Biochemist: The target is bacterial tRNA (guanine-N(1)-)-methyltransferase.

Target sequence: MRIDILTLFPDTLGDVLSESILGRAQERGYISIEAHQIRDYTANKQNQVDDYPYGGGRGAIMQADPLYRCWEAVCDEAGGAVHTVYLSPCGHTFKQADAIRLSKLDNLILVQRFIDECVDEEISVGDFVLTGGEIAAMAVTDAVCRMVPGVLADPECFEDESHFNGLLEYPQYSRPAVWHGRAVPEILLSGNHEKVRQWRRKQALRRTRARRPDMYAQLDLSSKQDKKLLKEMEAEDREQAGNSENMGAGE

Starting minibinder: SAEEIEAEMEEVMKGLMILYFYAKDQGLTAEEAKPIFERYKKENAKSPEAKEYGEKVIDQFLAIIRAQ

A model of the two together, with the target as the first chain:
């Protein structure tokens, strides 16, 4: 299943969606999520205004519309049937049945503004309207993708596999939502999105090393970022081992 | 300035989106997620505009979690 999100803020959505369980599902090939910058389709870049007959005003305006051009390019990339959803407060209320229904599609396009004659369905996640509709796009993408076979059915979704460093990397519906016995990782509260990304990758490396040393041995960890993370992991491991030895006088 | 406030609002939205996925990944109820979102807003939304914006974002995320 492929999901295409047409937005003015593709970097925000791309960062968020690649750092979640959906990011891993994309790496494993269960889903594909792409956020497209509408500004890349402005008429000024392509100089497309001069060749179209002006046959009613509306047709010429739509052909010059960067959102329509973005949509057309995505349709061409899809090469098949597409289903275009307009995320609107006026749409029908999004429910679990809609997530299941949409998850069976090959190509889903999410737009936050109406495109005349291109929109197949209008969906609301609530009456809240934010600039660009990024929250609605995120919420619909998350709910739909979780219904795709394999996204949540990963073997690492077993309950005792869900407690990596006191965190759930792949939370399942079977996980009890007991909040008081758990600390939220302070890094997630920091507002430092680059450090959050690095922290999540470190957690993934630790989980792979602990649970699948065969897969860990096959990883290409030669990048500068990964070498830095490996050094941090080694230092943390030595400190933890040292703390255990220092506390072990009464074993 | 207006540009600084808009940038702050976008950073608050991005941070709350990250916490939304954490809450979903942990299977938190809306009641369990609310204090986490409120703490992020308290620590990271400085301007009155960003605080009001963060409140609206939190309300939307809680509504989405409750509906699922």
């Amino acid at each position: 299943m492929r999901i295409d999100i047409l937005t003015l803020f593709p970097d925000t959505l791309g960062d968020v969606l690649s750092e979640s369980i959906l990011g891993r599902a994309q790496e494993r090939g269960y889903i594909s999520i792409e956020a497209h910058q509408i500004r890349d389709y402005t008429a000024n870049k392509q100089n497309q205004v001069d060749d179209y007959p002006y046959g009613g005003g509306r047709g010429a305006i739509m052909q010059a519309d960067p959102l329509y051009r973005c949509w057309e390019a995505v349709c061409d990339e899809a090469g098949g049937a597409v289903h275009t959803v307009y995320l609107s407060p006026c749409g029908h209320t999004f429910k679990q049945a809609d997530a299941i229904r949409l998850s069976k599609l090959d190509n889903l396009i999410l737009v936050q503004r109406f495109i005349d004659e291109c929109v197949d369905e209008e969906i609301s996640v609530g009456d809240f309207v934010l600039t660009g509709g990024e929250i609605a796009a995120m919420a619909v993408t998350d709910a739909v993708c979780r219904m795709v076979p394999g996204v949540l059915a990963d073997p690492e979704c077993f309950e005792d596999e869900s407690h990596f460093n006191g965190l759930l990397e792949y939370p399942q519906y079977s996980r009890p939502a007991v909040w008081h016995g758990r600390a939220v990782p302070e890094i997630l509260l920091s507002g430092n999105h680059e450090k959050v990304r690095q922290w999540r990758r470190k957690q993934a490396l630790r989980r792979t090393r602990a649970r699948r040393p065969d897969m860990y041995a096959q990883l290409d960890l030669s990048s500068k970022q990964d070498k830095k993370l490996l050094k941090e992991m080694e230092a943390e491991d030595r400190e933890q081992a040292g703390n255990s030895e220092n506390m072990g006088a009464g074993e | 300035s207006a540009e600084e406030i808009e940038a702050e609002m976008e950073e608050v939205m991005k941070g709350l989106m990250i916490l939304y996925f954490y809450a979903k990944d942990q299977g938190l109820t809306a009641e369990e997620a609310k204090p986490i979102f409120e703490r992020y807003k308290k620590e990271n939304a400085k301007s009155p505009e960003a605080k009001e914006y963060g409140e609206k974002v939190i309300d939307q995320f809680l509504a989405i979690i409750r509906a699922q």

However believable they seem, the structures and binding effects here are computed, not measured. What does Glu10→Gln/Ile36→Lys do to the binder?

Structural biologist: Predicted binding is about the same, so the starting design remains the parent. Position 10, in helix 1, trades a hydrogen bond to target Thr12 for contact with Phe9. In helix 2, Lys36 keeps isoleucine's contact with target Val184 but loses Trp179.

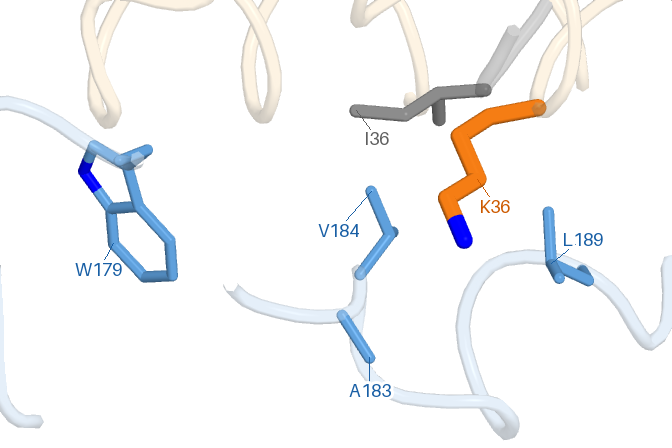
Binder Ile36→Lys near target Trp179 and Val184, with the old side chain gray, the new one orange and target residues blue. Only one of the repeated predictions is pictured each time, with dashes for its possible hydrogen bonds; the text counts only contacts that most of the models share.

Biochemist: What about Glu32→Leu?

Structural biologist: The prediction is level, and the parent stays. This helix 2 glutamate rests against target Trp179, whereas leucine, though hydrophobic, only grazes the ring.

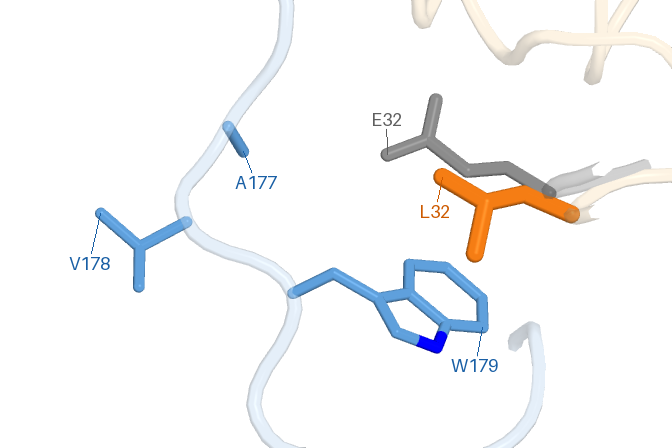
Binder Glu32→Leu near target Val178 and Trp179.

Biochemist: And Phe21→Leu?

Structural biologist: That design comes out far ahead in the prediction and becomes the parent. From helix 1, leucine keeps target Val16, Met138 and Asp142, exchanging Leu17 and Ser20 for Leu22. Binder Asp25 also gains a hydrogen bond to target Ser20. A compact, branched side chain probably fits this largely hydrophobic site better than a rigid ring.

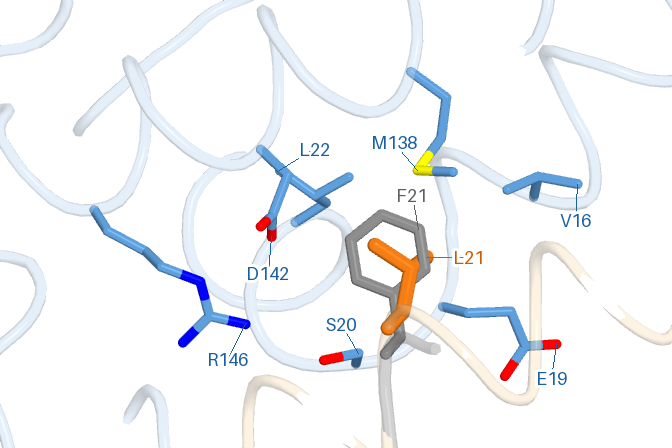
Binder Phe21→Leu among target Val16, Leu22, Met138 and Asp142.

Biochemist: How does Ile36→Lys/Lys56→Gln fare?

Structural biologist: It is predicted to bind better, and both mutations are kept. The binder shifts, moving position 36 from target Val184 to Leu168, while position 56, in helix 3, leaves target Leu130 and just brushes Thr131. Binder Arg39 loses its salt bridge to target Glu186, so the contacts offer no simple explanation, and neither mutation can be credited alone.

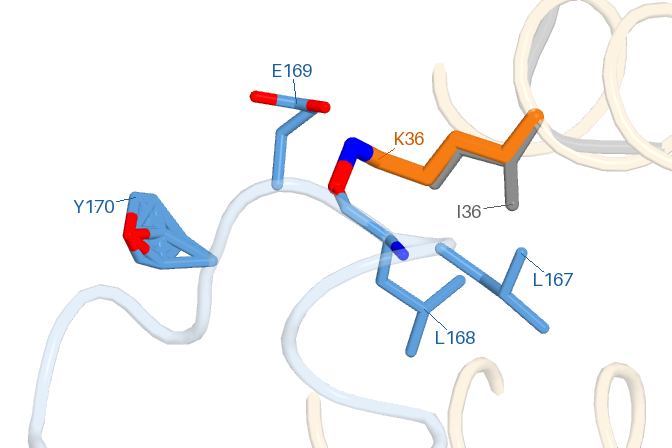
Binder Ile36→Lys near target Leu168, with the old binder overlaid on the new pose.

Biochemist: What happens with Gly27→Ala?

Structural biologist: The predicted effect is neutral, so it isn't kept. This loop glycine has no stable target contact, and the added methyl group only skims target Arg211.

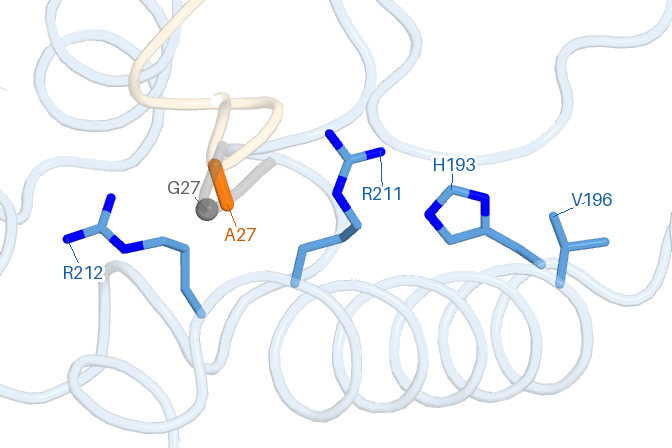
Binder Gly27→Ala near target Arg211 and Arg212.

Biochemist: And Met17→Asp/Gln26→Leu?

Structural biologist: The design falls far behind in the prediction and cannot be placed reliably on the target. In the parent's helix 1, Gln26 is peripheral, but Met17 nestles among target Leu13, Val16, Glu134, Ile135 and Met138. Burying a carboxylate among hydrophobic groups and beside a glutamate is the likely problem, though that mutation isn't isolated.

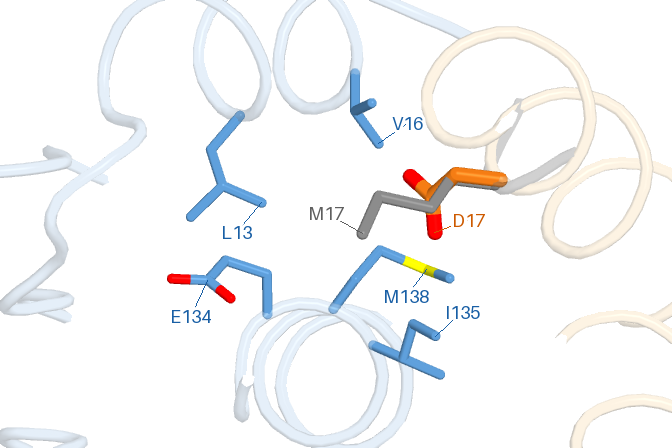
Binder Met17→Asp, overlaid on the parent's pose, among target Val16, Glu134, Ile135 and Met138.

Biochemist: What does Asp25→Phe/Thr29→Phe do?

Structural biologist: It is predicted to destabilize the complex greatly. In helix 1, Asp25 forms a salt bridge with target Arg146 and a hydrogen bond with Ser20. Phenylalanine lies against target Ile21, Arg146, Leu152 and Phe158, which apparently cannot repay those polar bonds. Loop position 29 has no lasting contact either way.

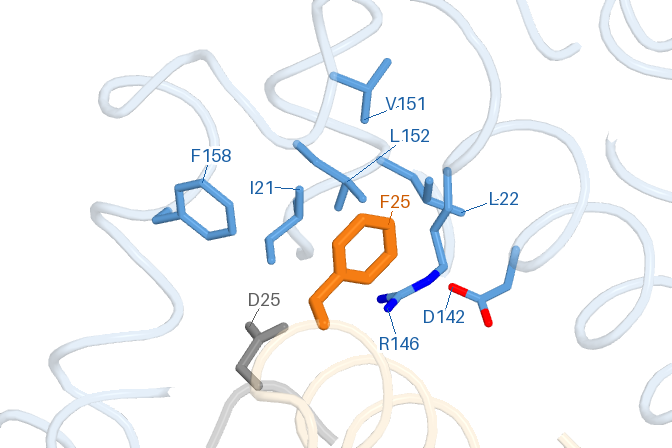
Binder Asp25→Phe near target Ile21, Arg146, Leu152 and Phe158.

Biochemist: How about Tyr22→Asn?

Structural biologist: The modelled interaction hardly changes, and the parent stands. This helix 1 tyrosine hydrogen-bonds to target Glu19 and the Ser20 backbone, while asparagine holds nothing consistently. Those bonds may be worth little, or a new salt bridge from binder Glu32 to target Arg211 may compensate.

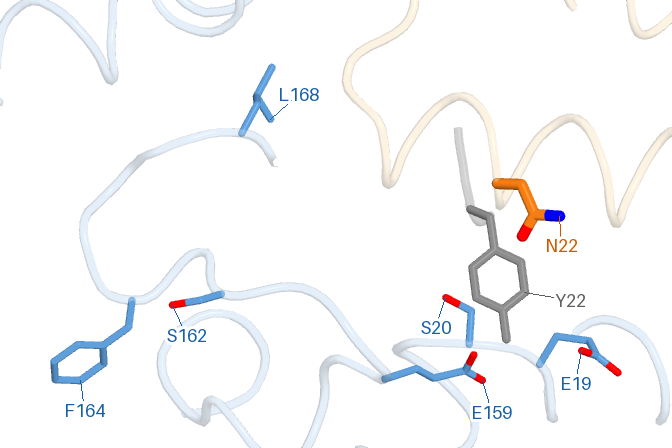
Binder Tyr22→Asn near target Glu19, Ser20 and Phe164.

Biochemist: And Leu21→Met/Tyr22→Thr?

Structural biologist: The modelled interaction gets weaker. Met21 lacks leucine's contacts with target Val16 and Ser20, and Thr22 keeps none of tyrosine's. Since losing the tyrosine is tolerated with asparagine, I suspect the methionine, although threonine's low helix propensity could contribute.

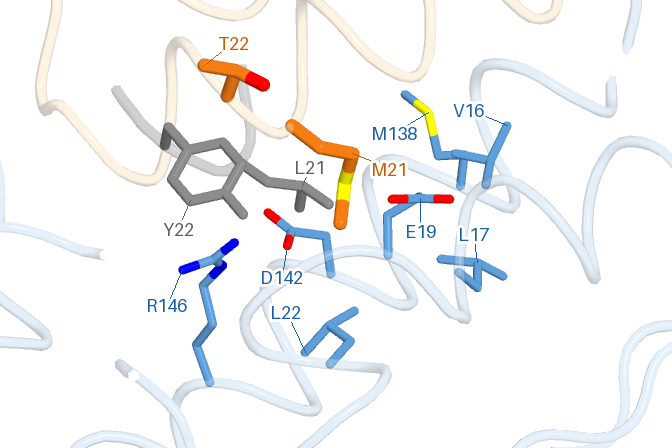
Binder Leu21→Met/Tyr22→Thr near target Val16, Glu19, Leu22 and Met138.

Biochemist: What about Lys14→His?

Structural biologist: The predicted effect is negative. Histidine still touches target Thr12 from helix 1, but the salt bridge to target Asp15 disappears. Being shorter and mostly uncharged, it is probably a poorer partner for that carboxylate.

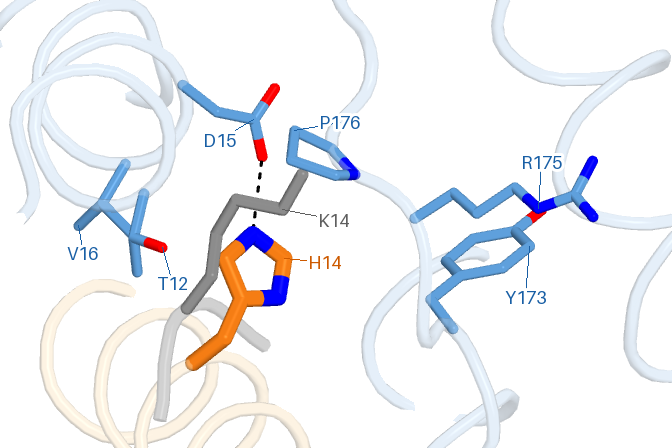
Binder Lys14→His near target Thr12 and Asp15.

Biochemist: How does Leu21→Tyr/Gly27→Gln compare?

Structural biologist: It is predicted to bind far worse. Tyr21 gains a hydrogen bond to the backbone of target Met138 and loses Ser20, while Gln27 scarcely reaches target Thr208. Given the result with phenylalanine, an ill-fitting ring at position 21 seems the likelier cause.

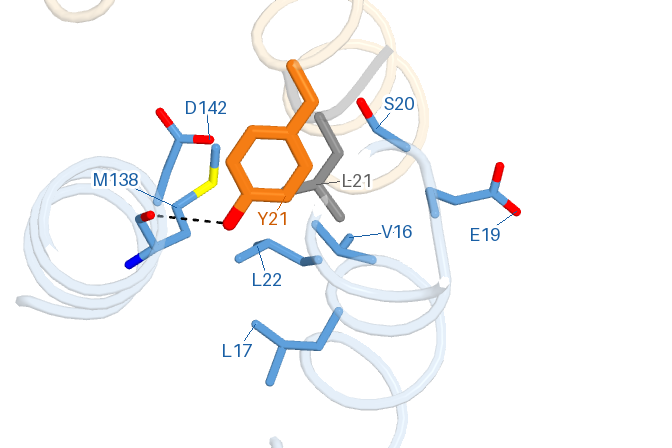
Binder Leu21→Tyr among target Val16, Leu22, Met138 and Asp142.

Biochemist: And Tyr53→Gln/Ile65→Leu?

Structural biologist: It ties with the parent in the prediction and isn't adopted. Both sit in helix 3, where position 53 loosens its contact with target Thr131 and position 65 has no regular partner before or after.

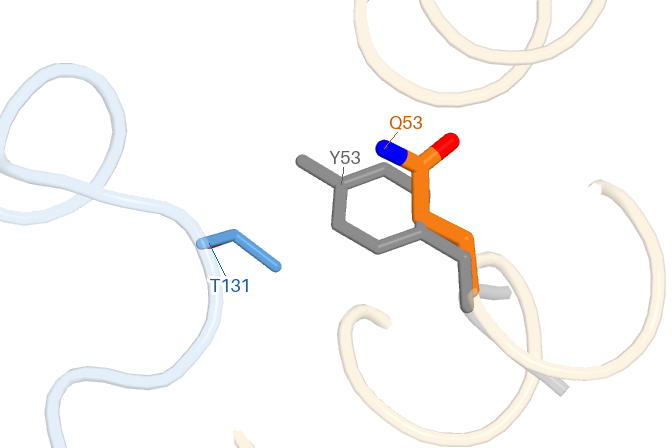
Binder Tyr53→Gln beside target Thr131.

Biochemist: What comes of Asp25→Tyr/Ala63→Ile?

Structural biologist: The modelled interaction gets much weaker. Tyr25 leans on target Ile21 and Arg146 without aspartate's salt bridge or hydrogen bond, while Ile63, in helix 3, gains contact with target Phe128. Both designs with a ring at position 25 suffer, which points to the aspartate's value, although each carries another mutation.

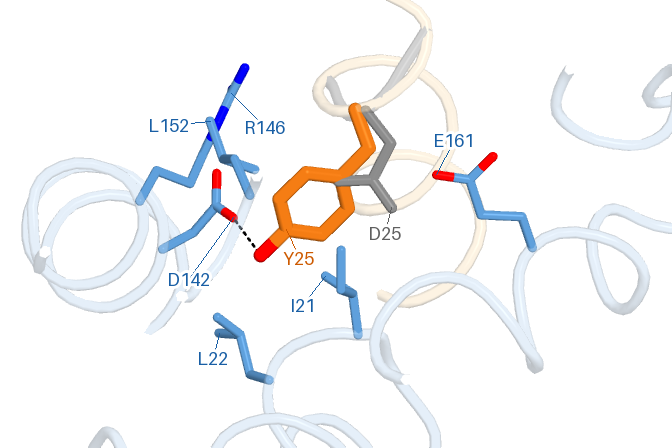
Binder Asp25→Tyr near target Ile21 and Arg146, with the old binder overlaid on the new pose.

Biochemist: And Ile18→Pro/Tyr22→Ile?

Structural biologist: This pair comes out far behind in the prediction. Pro18 keeps target Val16 but loses Glu19, and Ile22 touches target Glu161 and Phe164 without tyrosine's hydrogen bonds. Proline lacks a backbone amide hydrogen and may distort helix 1, which carries much of the interface.

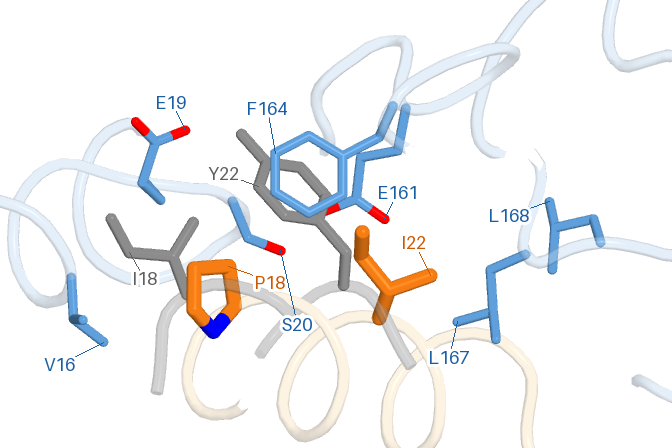
Binder Ile18→Pro/Tyr22→Ile near target Val16, Glu19, Glu161 and Phe164.

Biochemist: What about Leu16→Phe/Gln26→Asn?

Structural biologist: These helix 1 mutations are predicted to destabilize the complex. Position 16 has no persistent target contact either way, and Asn26 gains a backbone hydrogen bond to target Arg207. The binder shifts, however, and its Leu21 loses target Ser20 and Leu22, which may outweigh that gain.

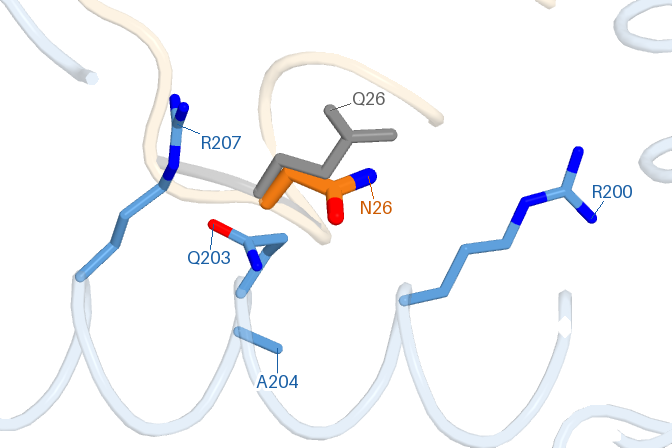
Binder Gln26→Asn near target Arg200 and Arg207, with the old binder overlaid on the new pose.

Biochemist: How does Met13→Leu/Phe61→Leu do?

Structural biologist: The modelled interaction gets stronger, making this the parent. In helix 1, Leu13 settles against target Ile135, which methionine only grazes. In helix 3, Leu61 draws back from target Ile135 and Met138. The pair may let the binder seat better on this hydrophobic patch, but their contributions can't be separated.

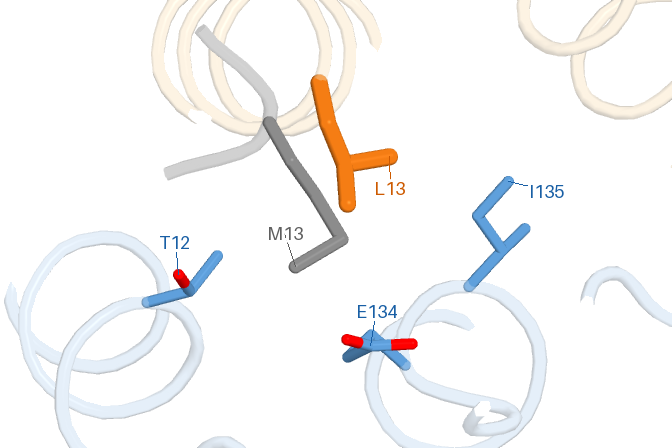
Binder Met13→Leu near target Thr12, Glu134 and Ile135.

Biochemist: And Lys24→Gln/Gly27→Ala?

Structural biologist: The predicted effect is positive, and both carry forward. Lys24, in helix 1, pairs with target Asp142 but sits close to the positive Arg146. Neutral glutamine gives up the salt bridge and presumably relieves the repulsion, while binder Leu21 gains a backbone hydrogen bond to target Arg146. Ala27 has no stable contact and is neutral alone in an earlier parent, so Gln24 probably matters more.

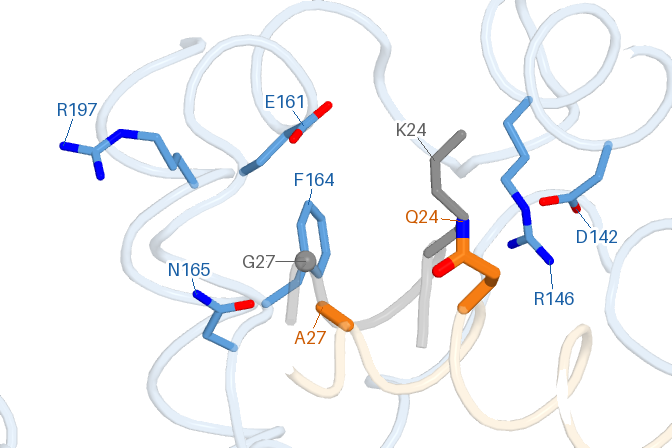
Binder Lys24→Gln/Gly27→Ala with target Asp142 and Arg146.

Biochemist: What does Ile18→Val/Gln26→Ile do?

Structural biologist: Predicted binding is essentially unchanged, so the parent stays. Val18 preserves the contacts with target Val16 and Glu19, and Ile26 meets target Glu161 and Tyr170 without evident benefit.

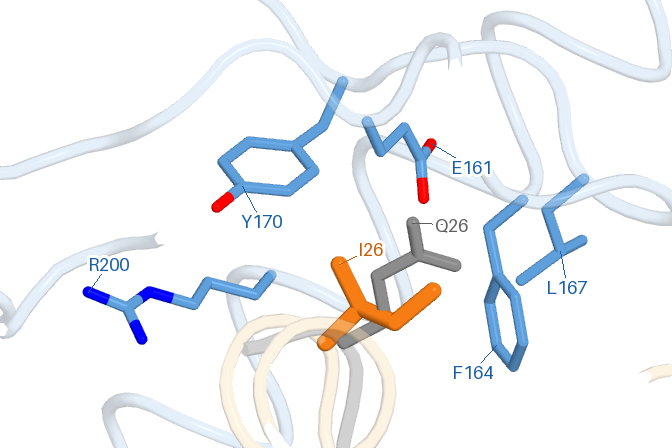
Binder Gln26→Ile near target Glu161 and Tyr170, with the old binder overlaid on the new pose.

Biochemist: Which design is best overall?

Structural biologist: The one carrying Met13→Leu/Phe21→Leu/Lys24→Gln/Gly27→Ala/Ile36→Lys/Lys56→Gln/Phe61→Leu. It is predicted to bind far better than the start, with a confidently modelled interface.

Its sequence: SAEEIEAEMEEVLKGLMILYLYAQDQALTAEEAKPKFERYKKENAKSPEAKEYGEQVIDQLLAIIRAQ

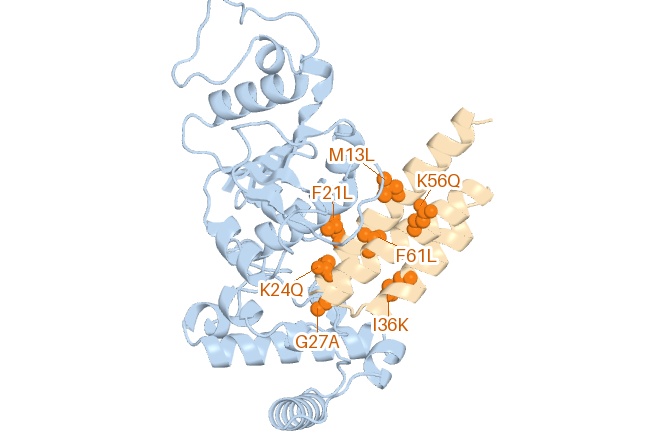
The whole final complex, with the target pale blue, the binder pale orange and side chains that differ from the start as orange spheres.

Biochemist: So what does this target want from a binder?

Structural biologist: The predictions favor an unbroken helix 1 presenting nonaromatic hydrophobic side chains, here Leu13, Met17 and Leu21, to the target patch of Val16, Leu22, Ile135 and Met138. Leucine at 21 has the clearest support. From helix 3, binder Val57, Gln60 and Ile64 cover target Phe128, Leu130, Ile135 and Ala139.

Around that core, they favor matched charges: binder Lys14 for target Asp15, and binder Asp25 for target Arg146, with a neutral residue apparently preferred at 24. Binder position 18 seems content with isoleucine or valine, and 22 tolerates asparagine. They disfavor histidine at 14 and designs with rings at 21 or 25, aspartate at 17 or proline at 18, though much of that evidence comes from paired mutations.